# Side-chain replacements in a nanobody against Activity-regulated cytoskeleton associated protein 1

## The starting design

The starting design is a 114-residue nanobody (VHH) modelled against Activity-regulated cytoskeleton associated protein 1, or possibly a single domain of it. All structures and binding changes described here are computed, and none is confirmed by measurement.

Target sequence: SGSGKPAYQIYMEFFQNKQDDHDPIDTFVIQKRALLAQLPSGRHDEETELDLLFGLLNIKYRKHISRHSVHTFKDLLEQGRIIEHNNQED

Starting nanobody sequence: QVQLVESGGGLVQAEGSLRLSCLVSGDVSNILLMGWYRQAPGKQREFVARIEINGKIKYADSVRGRFTISKDNSKKTLYLQMGSLQPEDTAVYYCRLKGIRTYWGQGTQVTVSS

The two are predicted to dock like this:
């Protein structure tokens, strides 16, 4: 269901903030997809949503994840989690 | 709507302790994480600590072992227990909540004198 906001306001909010240096990728993706869900159903397919989101990823992910290698949000999250795991220390 | 109000700041001597609080008011759904950032004069705002909805916690290296983040869901309050404070911890501390939207508090001043 829509929020009652015009689509342009939803897009403005969506693009307003890039992923913070310390936001986990799961959290970031959930937040951005929740914003897009306020649009009419079927406005964007998954590839389009990925195109909208990809440039907003923090550089620590974007420099290691090729847009070409990602076809679903599952792909994105799997790659992002690997990056997060590899960067964690005891 | 949603407001975050920090409190507990003040002047404290080096090696002292403070506990910051962040009261969440308003109807907040789908909280994903909460955290603390700080900004010293003339510097960029920097990460201090976060706690995710699943309980996972992360600290900045500069505060690890000295600060403890926690939350009390019944009071809708996020805490930062700061111990072994040093002059370099002097900053305005900001509460941050990430749900569908991201919210920031207005900040509370912490000043650590030598």
């Amino acid at each position: 269901s829509g929020s009652g906001k015009p689509a342009y306001q939803i897009y403005m909010e969506f693009f307003q903030n890039k992923q913070d240096d310390h936001d986990p990728i799961d959290t970031f993706v959930i937040q951005k997809r929740a914003l897009l869900a306020q649009l009419p159903s079927g406005r964007h397919d998954e590839e389009t949503e990925l195109d909208l989101l990809f440039g907003l990823l923090n550089i620590k992910y974007r420099k290691h994840i090729s847009r070409h290698s990602v076809h679903t949000f599952k792909d994105l999250l799997e790659q992002g989690r690997i990056i997060e795991h590899n960067n964690q220390e005891d | 709507q949603v407001q975050l109000v920090e409190s507990g700041g003040g002047l404290v001597q080096a090696e002292g302790s403070l506990r910051l609080s962040c009261l969440v008011s308003g109807d907040v759904s789908n909280i994903l994480l909460m955290g603390w950032y700080r900004q010293a004069p003339g510097k960029q705002r920097e990460f201090v600590a976060r706690i995710e909805i699943n309980g996972k916690i992360k600290y900045a290296d500069s505060v690890r072992g000295r600060f403890t983040i926690s939350k009390d869901n019944s009071k809708k309050t996020l805490y930062l227990q700061m111990g072994s404070l040093q002059p370099e911890d002097t900053a305005v501390y900001y509460c941050r909540l990430k749900g569908i939207r991201t919210y920031w508090g207005q900040g509370t001043q912490v000043t650590v004198s030598s």

Residues are numbered sequentially along each chain, without an antibody numbering scheme.

The nanobody sits across a target loop carrying D20, H22, D23 and P24 and the helix that follows it. In CDR1, L32 rests on target T27, I30 and Q31, and L33 on P24 and T27. The framework meets the loop, with Y37 hydrogen-bonded to D20 and F47 against H22, while R50 and E52 of CDR2 lie against P24.

In CDR3, R96 and K98 form salt bridges with target D23. K98, T102 and the backbones of G99 and I100 hydrogen-bond to target Q31. R101 pairs with target E13 and lies near the like charge of target K5.

Each trial modifies the running best and is compared with it. Replacements always refer to nanobody residues.

## Trial 1: T102I

T102, in CDR3, hydrogen-bonds to target Q31 and is replaced by isoleucine, which is also β-branched but has no hydroxyl. The predicted verdict on T102I is improved binding, and the variant becomes the running best.

I102 lies against target N17, and nearby I100 gains contact with target L35. The hydrogen bonds to Q31 from position 102 and from the G99 backbone are lost. The added nonpolar contact probably outweighs them, since hydrogen bonds that compete with water often bring little net benefit.

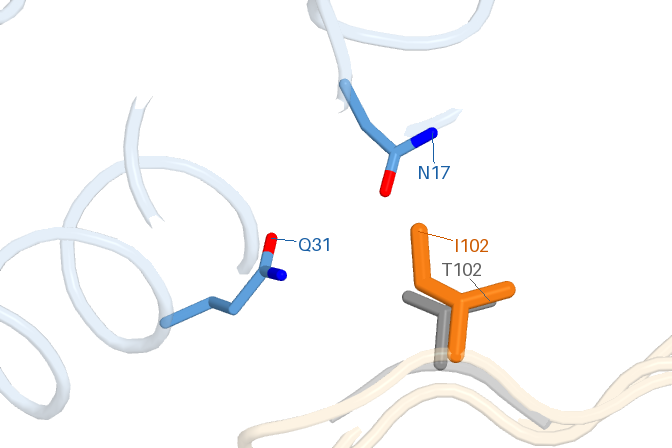
T102I beside target N17 and Q31, with the old side chain gray, the new one orange and target residues blue. Throughout, dashed lines are the polar contacts of just the one model drawn; only those that persist from model to model count as bonds in the text.

## Trial 2: L33S

L33, in CDR1, rests on target P24 and T27 and is exchanged for the small, polar serine. The computed effect of L33S is strongly unfavorable for binding, and leucine stays.

The variant has no reliably modelled position on the target, so its contacts cannot be read. Serine is plausibly too short and too polar to cover the proline ring and threonine methyl group.

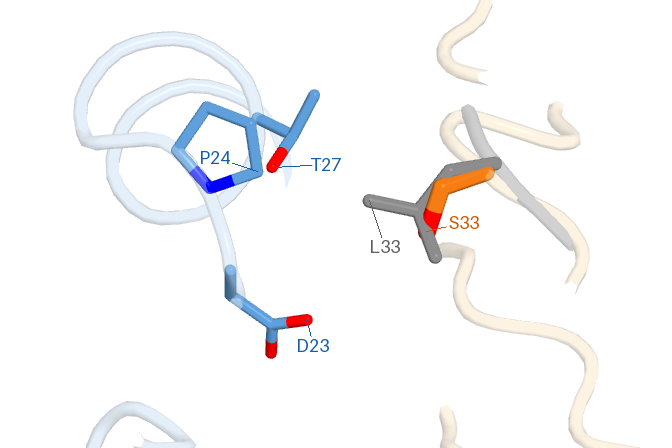
L33S laid onto the earlier design's pose, with target D23, P24 and T27.

## Trial 3: R96K

In the running best, R96 of CDR3 lies against target D20 and forms a salt bridge with D23. Lysine keeps the positive charge. After R96K, the binder is expected to lose affinity relative to the running best, so the replacement is dropped.

K96 pairs with D20 and no longer with D23. Charge alone therefore seems insufficient. The longer arginine, with its broad guanidinium group, may be better able to reach D23 while staying against D20.

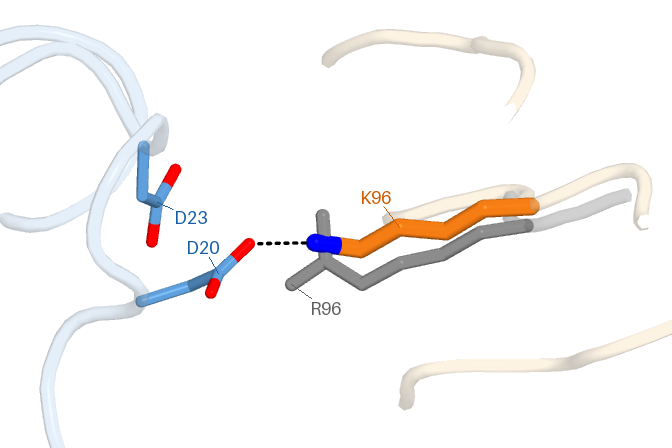
R96K with target D20 and D23.

## Trial 4: L33F

L33, on target P24 and T27, now becomes phenylalanine, a larger nonpolar residue. With L33F, the complex is predicted to be much less stable, and the running best stands.

No dependable binding arrangement emerges. Taken with serine, this suggests that the site selects for size and shape as well as hydrophobicity, and that a rigid ring does not fit.

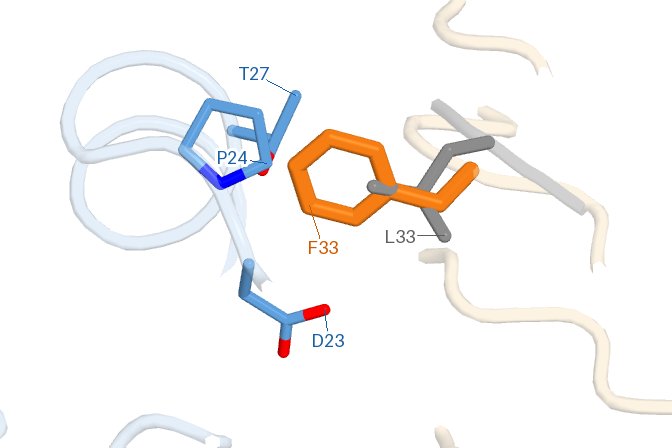
L33F superimposed on the earlier design's pose, with target D23, P24 and T27.

## Trial 5: R96Y

Tyrosine replaces R96, the CDR3 residue that touches target D20 and pairs with D23. The modelled verdict on R96Y is greatly reduced binding, and arginine is retained.

Y96 makes no persistent contact with the target, and I102 loses its contact with target N17. A neutral ring cannot supply the salt bridge, and the change at I102 suggests that it also disturbs the seating of CDR3.

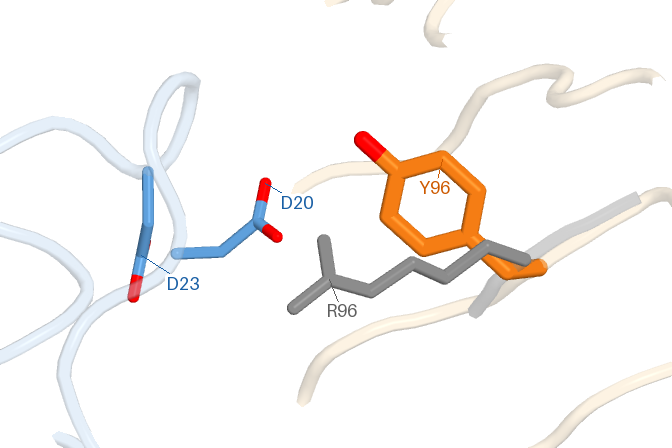
R96Y with target D20 and D23.

## Trial 6: L32Y

L32, in CDR1, sits against T27, I30 and Q31 on the target helix and is changed to tyrosine. The predicted effect of L32Y is highly unfavorable for binding, so it is not carried forward.

The placement of this variant is too uncertain to assign contacts. The phenol ring may be too bulky for the space that leucine fills between these helical turns.

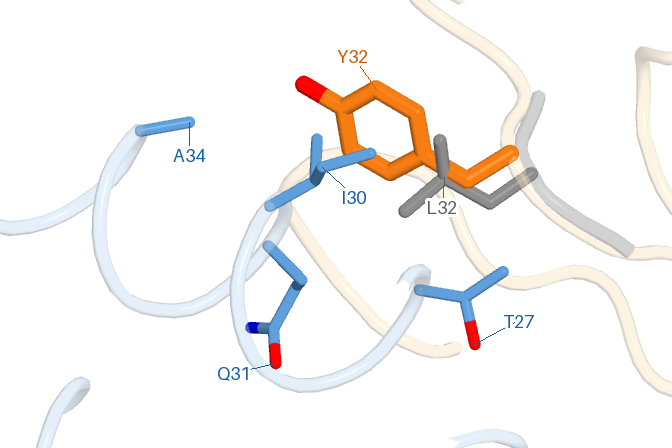
L32Y with target T27, I30, Q31 and A34.

## Trial 7: L32D

The same leucine, against target T27, I30 and Q31, is exchanged for aspartate, which is similarly branched but shorter and charged. After L32D, the binder is predicted to show a large loss in affinity, and the running best is unchanged.

Again the complex has no trustworthy geometry. Burying a carboxylate beside I30 would likely cost its hydration without providing a positive partner.

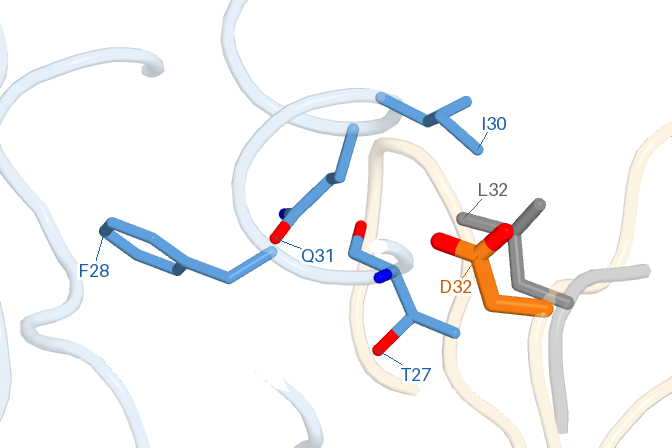
L32D laid onto the earlier design's pose, with target T27, F28, I30 and Q31.

## Trial 8: L32A

Alanine trims L32 to a methyl group where it meets target T27, I30 and Q31. Should the binder acquire L32A, the complex is expected to be far less stable, so leucine remains.

This variant also lacks a well-defined position on the target. Alanine adds neither bulk nor charge, which suggests that the nonpolar surface of leucine is itself needed.

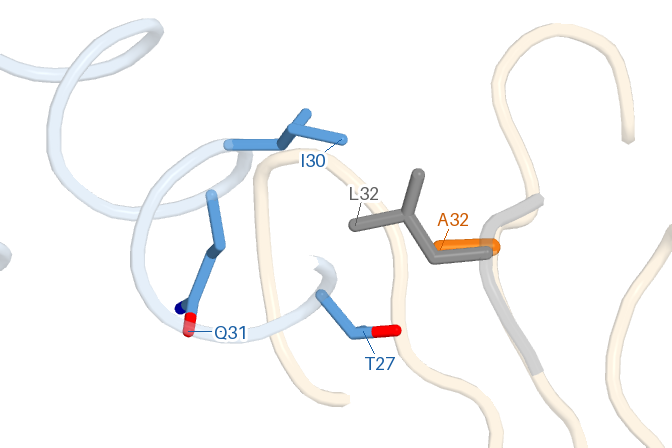
L32A with target T27, I30 and Q31.

## Trial 9: R96N/I100T

Two CDR3 residues become neutral and polar. R96 contacts target D20 and D23, while I100 lies on target A34 and L35 and hydrogen-bonds to Q31 through its backbone. The computed verdict on R96N/I100T is reduced binding, and neither replacement is kept.

N96 has no lasting target contact, and T100 retains only L35. Nanobody K98 gains a salt bridge with D20 but leaves Q31, while the G99 backbone regains its hydrogen bond to Q31. Losing the arginine salt bridge and shrinking the nonpolar contact could both matter, and this trial does not separate them.

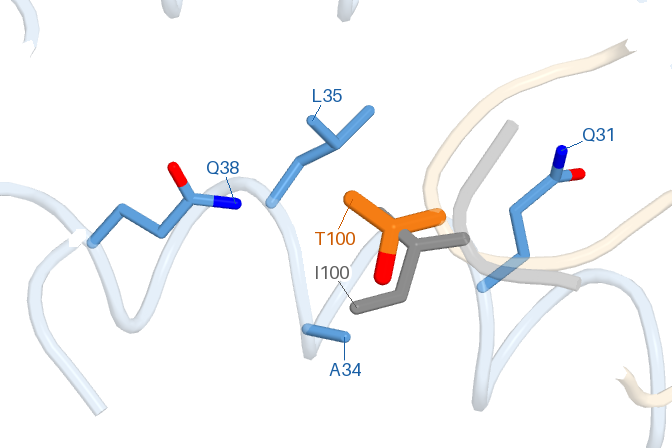
The I100T replacement with target Q31, A34, L35 and Q38.

## Trial 10: I57M

I57, in CDR2, only grazes target D90 and is replaced by the more flexible methionine. The predicted effect of I57M is essentially neutral for binding, and isoleucine stays.

M57 forms no consistent contact with the target. The position appears too peripheral for this exchange to matter.

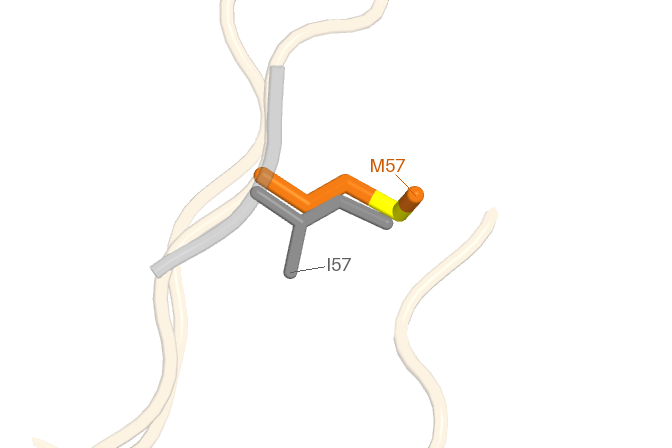
I57M, with no target residue near enough to be drawn.

## Trial 11: I100L/R101L

Adjacent CDR3 residues both become leucine. I100 touches target A34 and L35, with a backbone hydrogen bond to Q31, and R101 pairs with target E13 close to K5. After I100L/R101L, the binder is predicted to show a large gain in affinity. This variant, which also carries T102I, becomes the running best.

L100 preserves the contacts of isoleucine. L101 rests against E13, so both the salt bridge and the like-charge approach to K5 disappear. Relief of that repulsion could help, as could a better fit of leucine on A34 and L35, but neither replacement is tested alone.

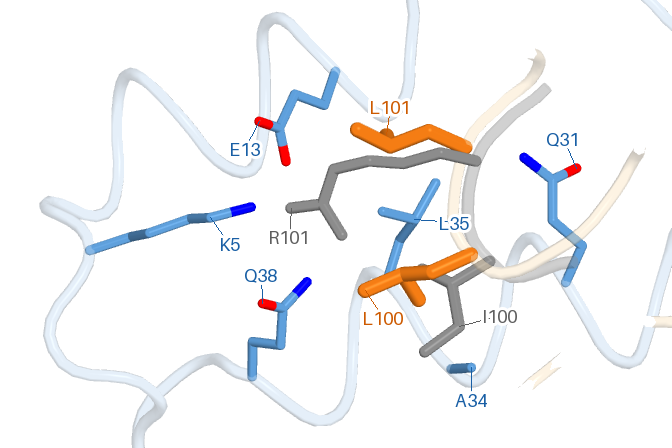
I100L/R101L with target K5, E13, Q31, A34, L35 and Q38.

## Trial 12: L32I/L33M

Both CDR1 leucines receive conservative replacements. In the running best, L32 touches target T27, I30 and Q31, and L33 touches T27. With L32I/L33M, the modelled complex is less stable, and both leucines are kept.

I32 meets the same target residues as before, whereas M33 shifts from T27 to D23 and P24. Nanobody E52 loses contact with P24, and R96 with D20. Similar-sized nonpolar residues thus preserve a defined complex but seem to fit less well, although the loss cannot be assigned to either one.

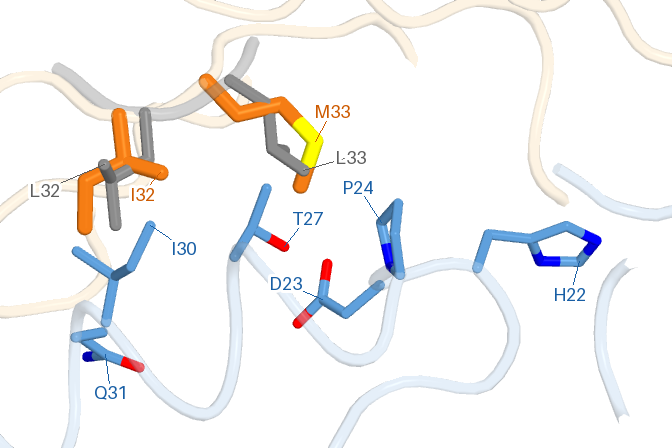
L32I/L33M with target H22, D23, P24, T27, I30 and Q31.

## Trial 13: L33F

Phenylalanine again replaces L33, which here contacts target T27, this time alongside the leucines at 100 and 101. The predicted verdict on L33F is sharply reduced binding, and it is discarded.

As in trial 4, the variant cannot be placed with confidence. The altered CDR3 does not compensate, consistent with a local limit on side-chain shape at position 33.

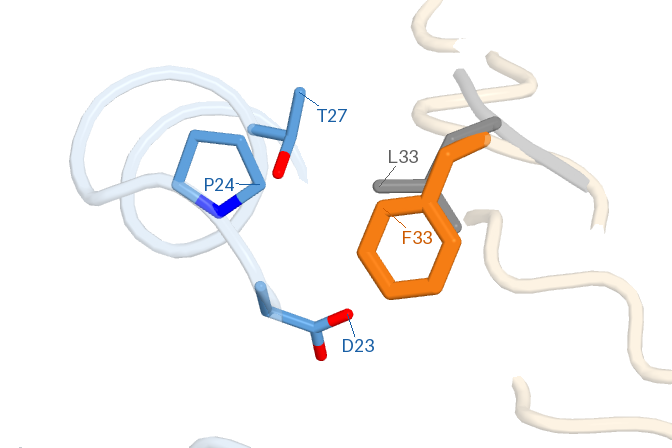
L33F overlaid on the earlier design's pose, with target D23, P24 and T27.

## Trial 14: N54S

N54, in CDR2, has no sustained target contact and is shortened to serine. The computed effect of N54S is about neutral for binding, and the running best keeps asparagine.

S54 likewise stays clear of the target, which probably explains why exchanging one small polar residue for another changes so little.

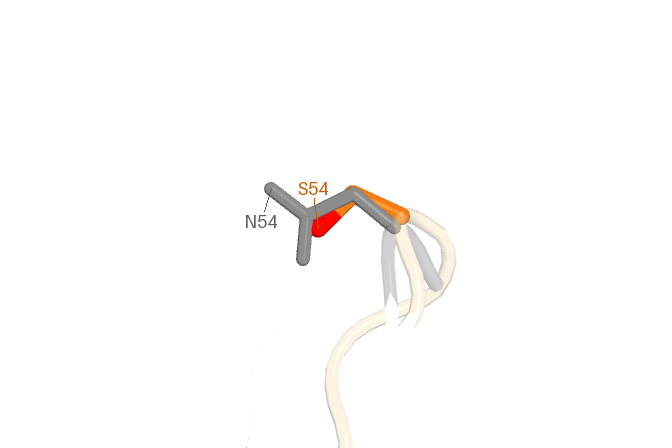
N54S, with no target residue within drawing range.

## Trial 15: R96H

Histidine takes the place of R96, which lies against target D20 and pairs with D23. After R96H, the binder is expected to have lower affinity than the running best, and arginine remains.

H96 does not steadily engage the target, and nanobody E52 loses contact with P24. Histidine is shorter and mostly uncharged at neutral pH. Like lysine, tyrosine and asparagine, it lacks the salt bridge to D23, which points to a need for both reach and charge.

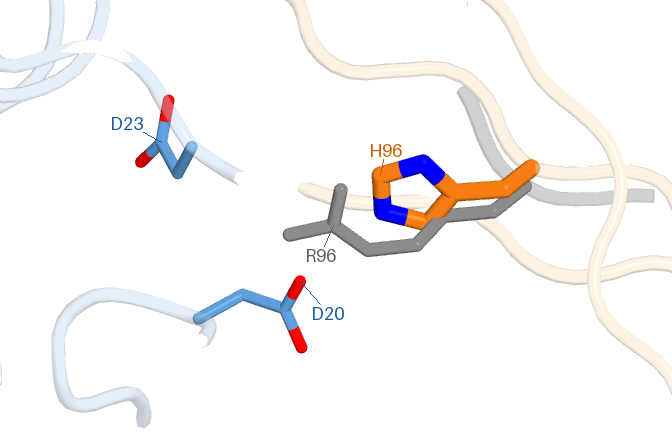
R96H with target D20 and D23.

## Trial 16: K98I

K98, in CDR3, forms a salt bridge with target D23 and lies against D23 and Q31. It is replaced by isoleucine. Assuming the binder acquires K98I, the complex is predicted to be more stable, and the replacement is carried forward.

I98 rests on target T27 and Q31. Nanobody L33 regains contact with P24, while R96 loses contact with D20 but still pairs with D23. The lysine charge may be dispensable because R96 already serves that aspartate, leaving position 98 better used for nonpolar contact with the helix.

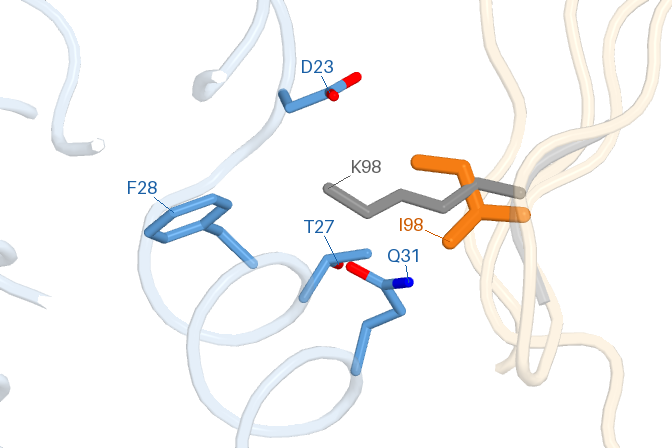
K98I with target D23, T27, F28 and Q31.

## The resulting design

The best design overall carries K98I/I100L/R101L/T102I, all in CDR3. It is predicted to bind much better than the starting design, and its interface is modelled with confidence.

Final nanobody sequence: QVQLVESGGGLVQAEGSLRLSCLVSGDVSNILLMGWYRQAPGKQREFVARIEINGKIKYADSVRGRFTISKDNSKKTLYLQMGSLQPEDTAVYYCRLIGLLIYWGQGTQVTVSS

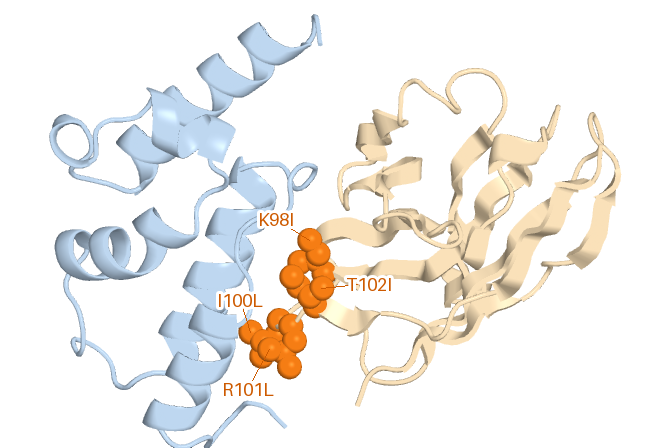
The whole final complex, with the target pale blue, the binder pale orange and side chains that differ from the start as orange spheres.

## What the predictions favor for this target

On the target surface formed by P24, T27, I30 and Q31, the predictions favor leucine at nanobody positions 32 and 33. The small, polar, charged and aromatic residues tried there are best avoided, and even the conservative isoleucine and methionine pair fares worse.

At the acidic target loop, they favor arginine at position 96, paired with D23, over every alternative tried, including lysine. Nanobody Y37, F47, R50 and E52 also contact this loop through D20, H22 and P24, but their side-chain preferences are untested. The peripheral replacements at 54 and 57 make little difference.

Further along CDR3, the predictions favor aliphatic side chains: isoleucine at 98 on target T27 and Q31, isoleucine at 102 on N17, and, as a pair, leucine at 100 on A34 and L35 and leucine at 101 on E13. The favored design keeps the backbone hydrogen bond from position 100 to Q31 and avoids a positive charge beside target K5. Overall, the modelled target prefers closely fitted nonpolar contacts, supported by an arginine salt bridge to D23.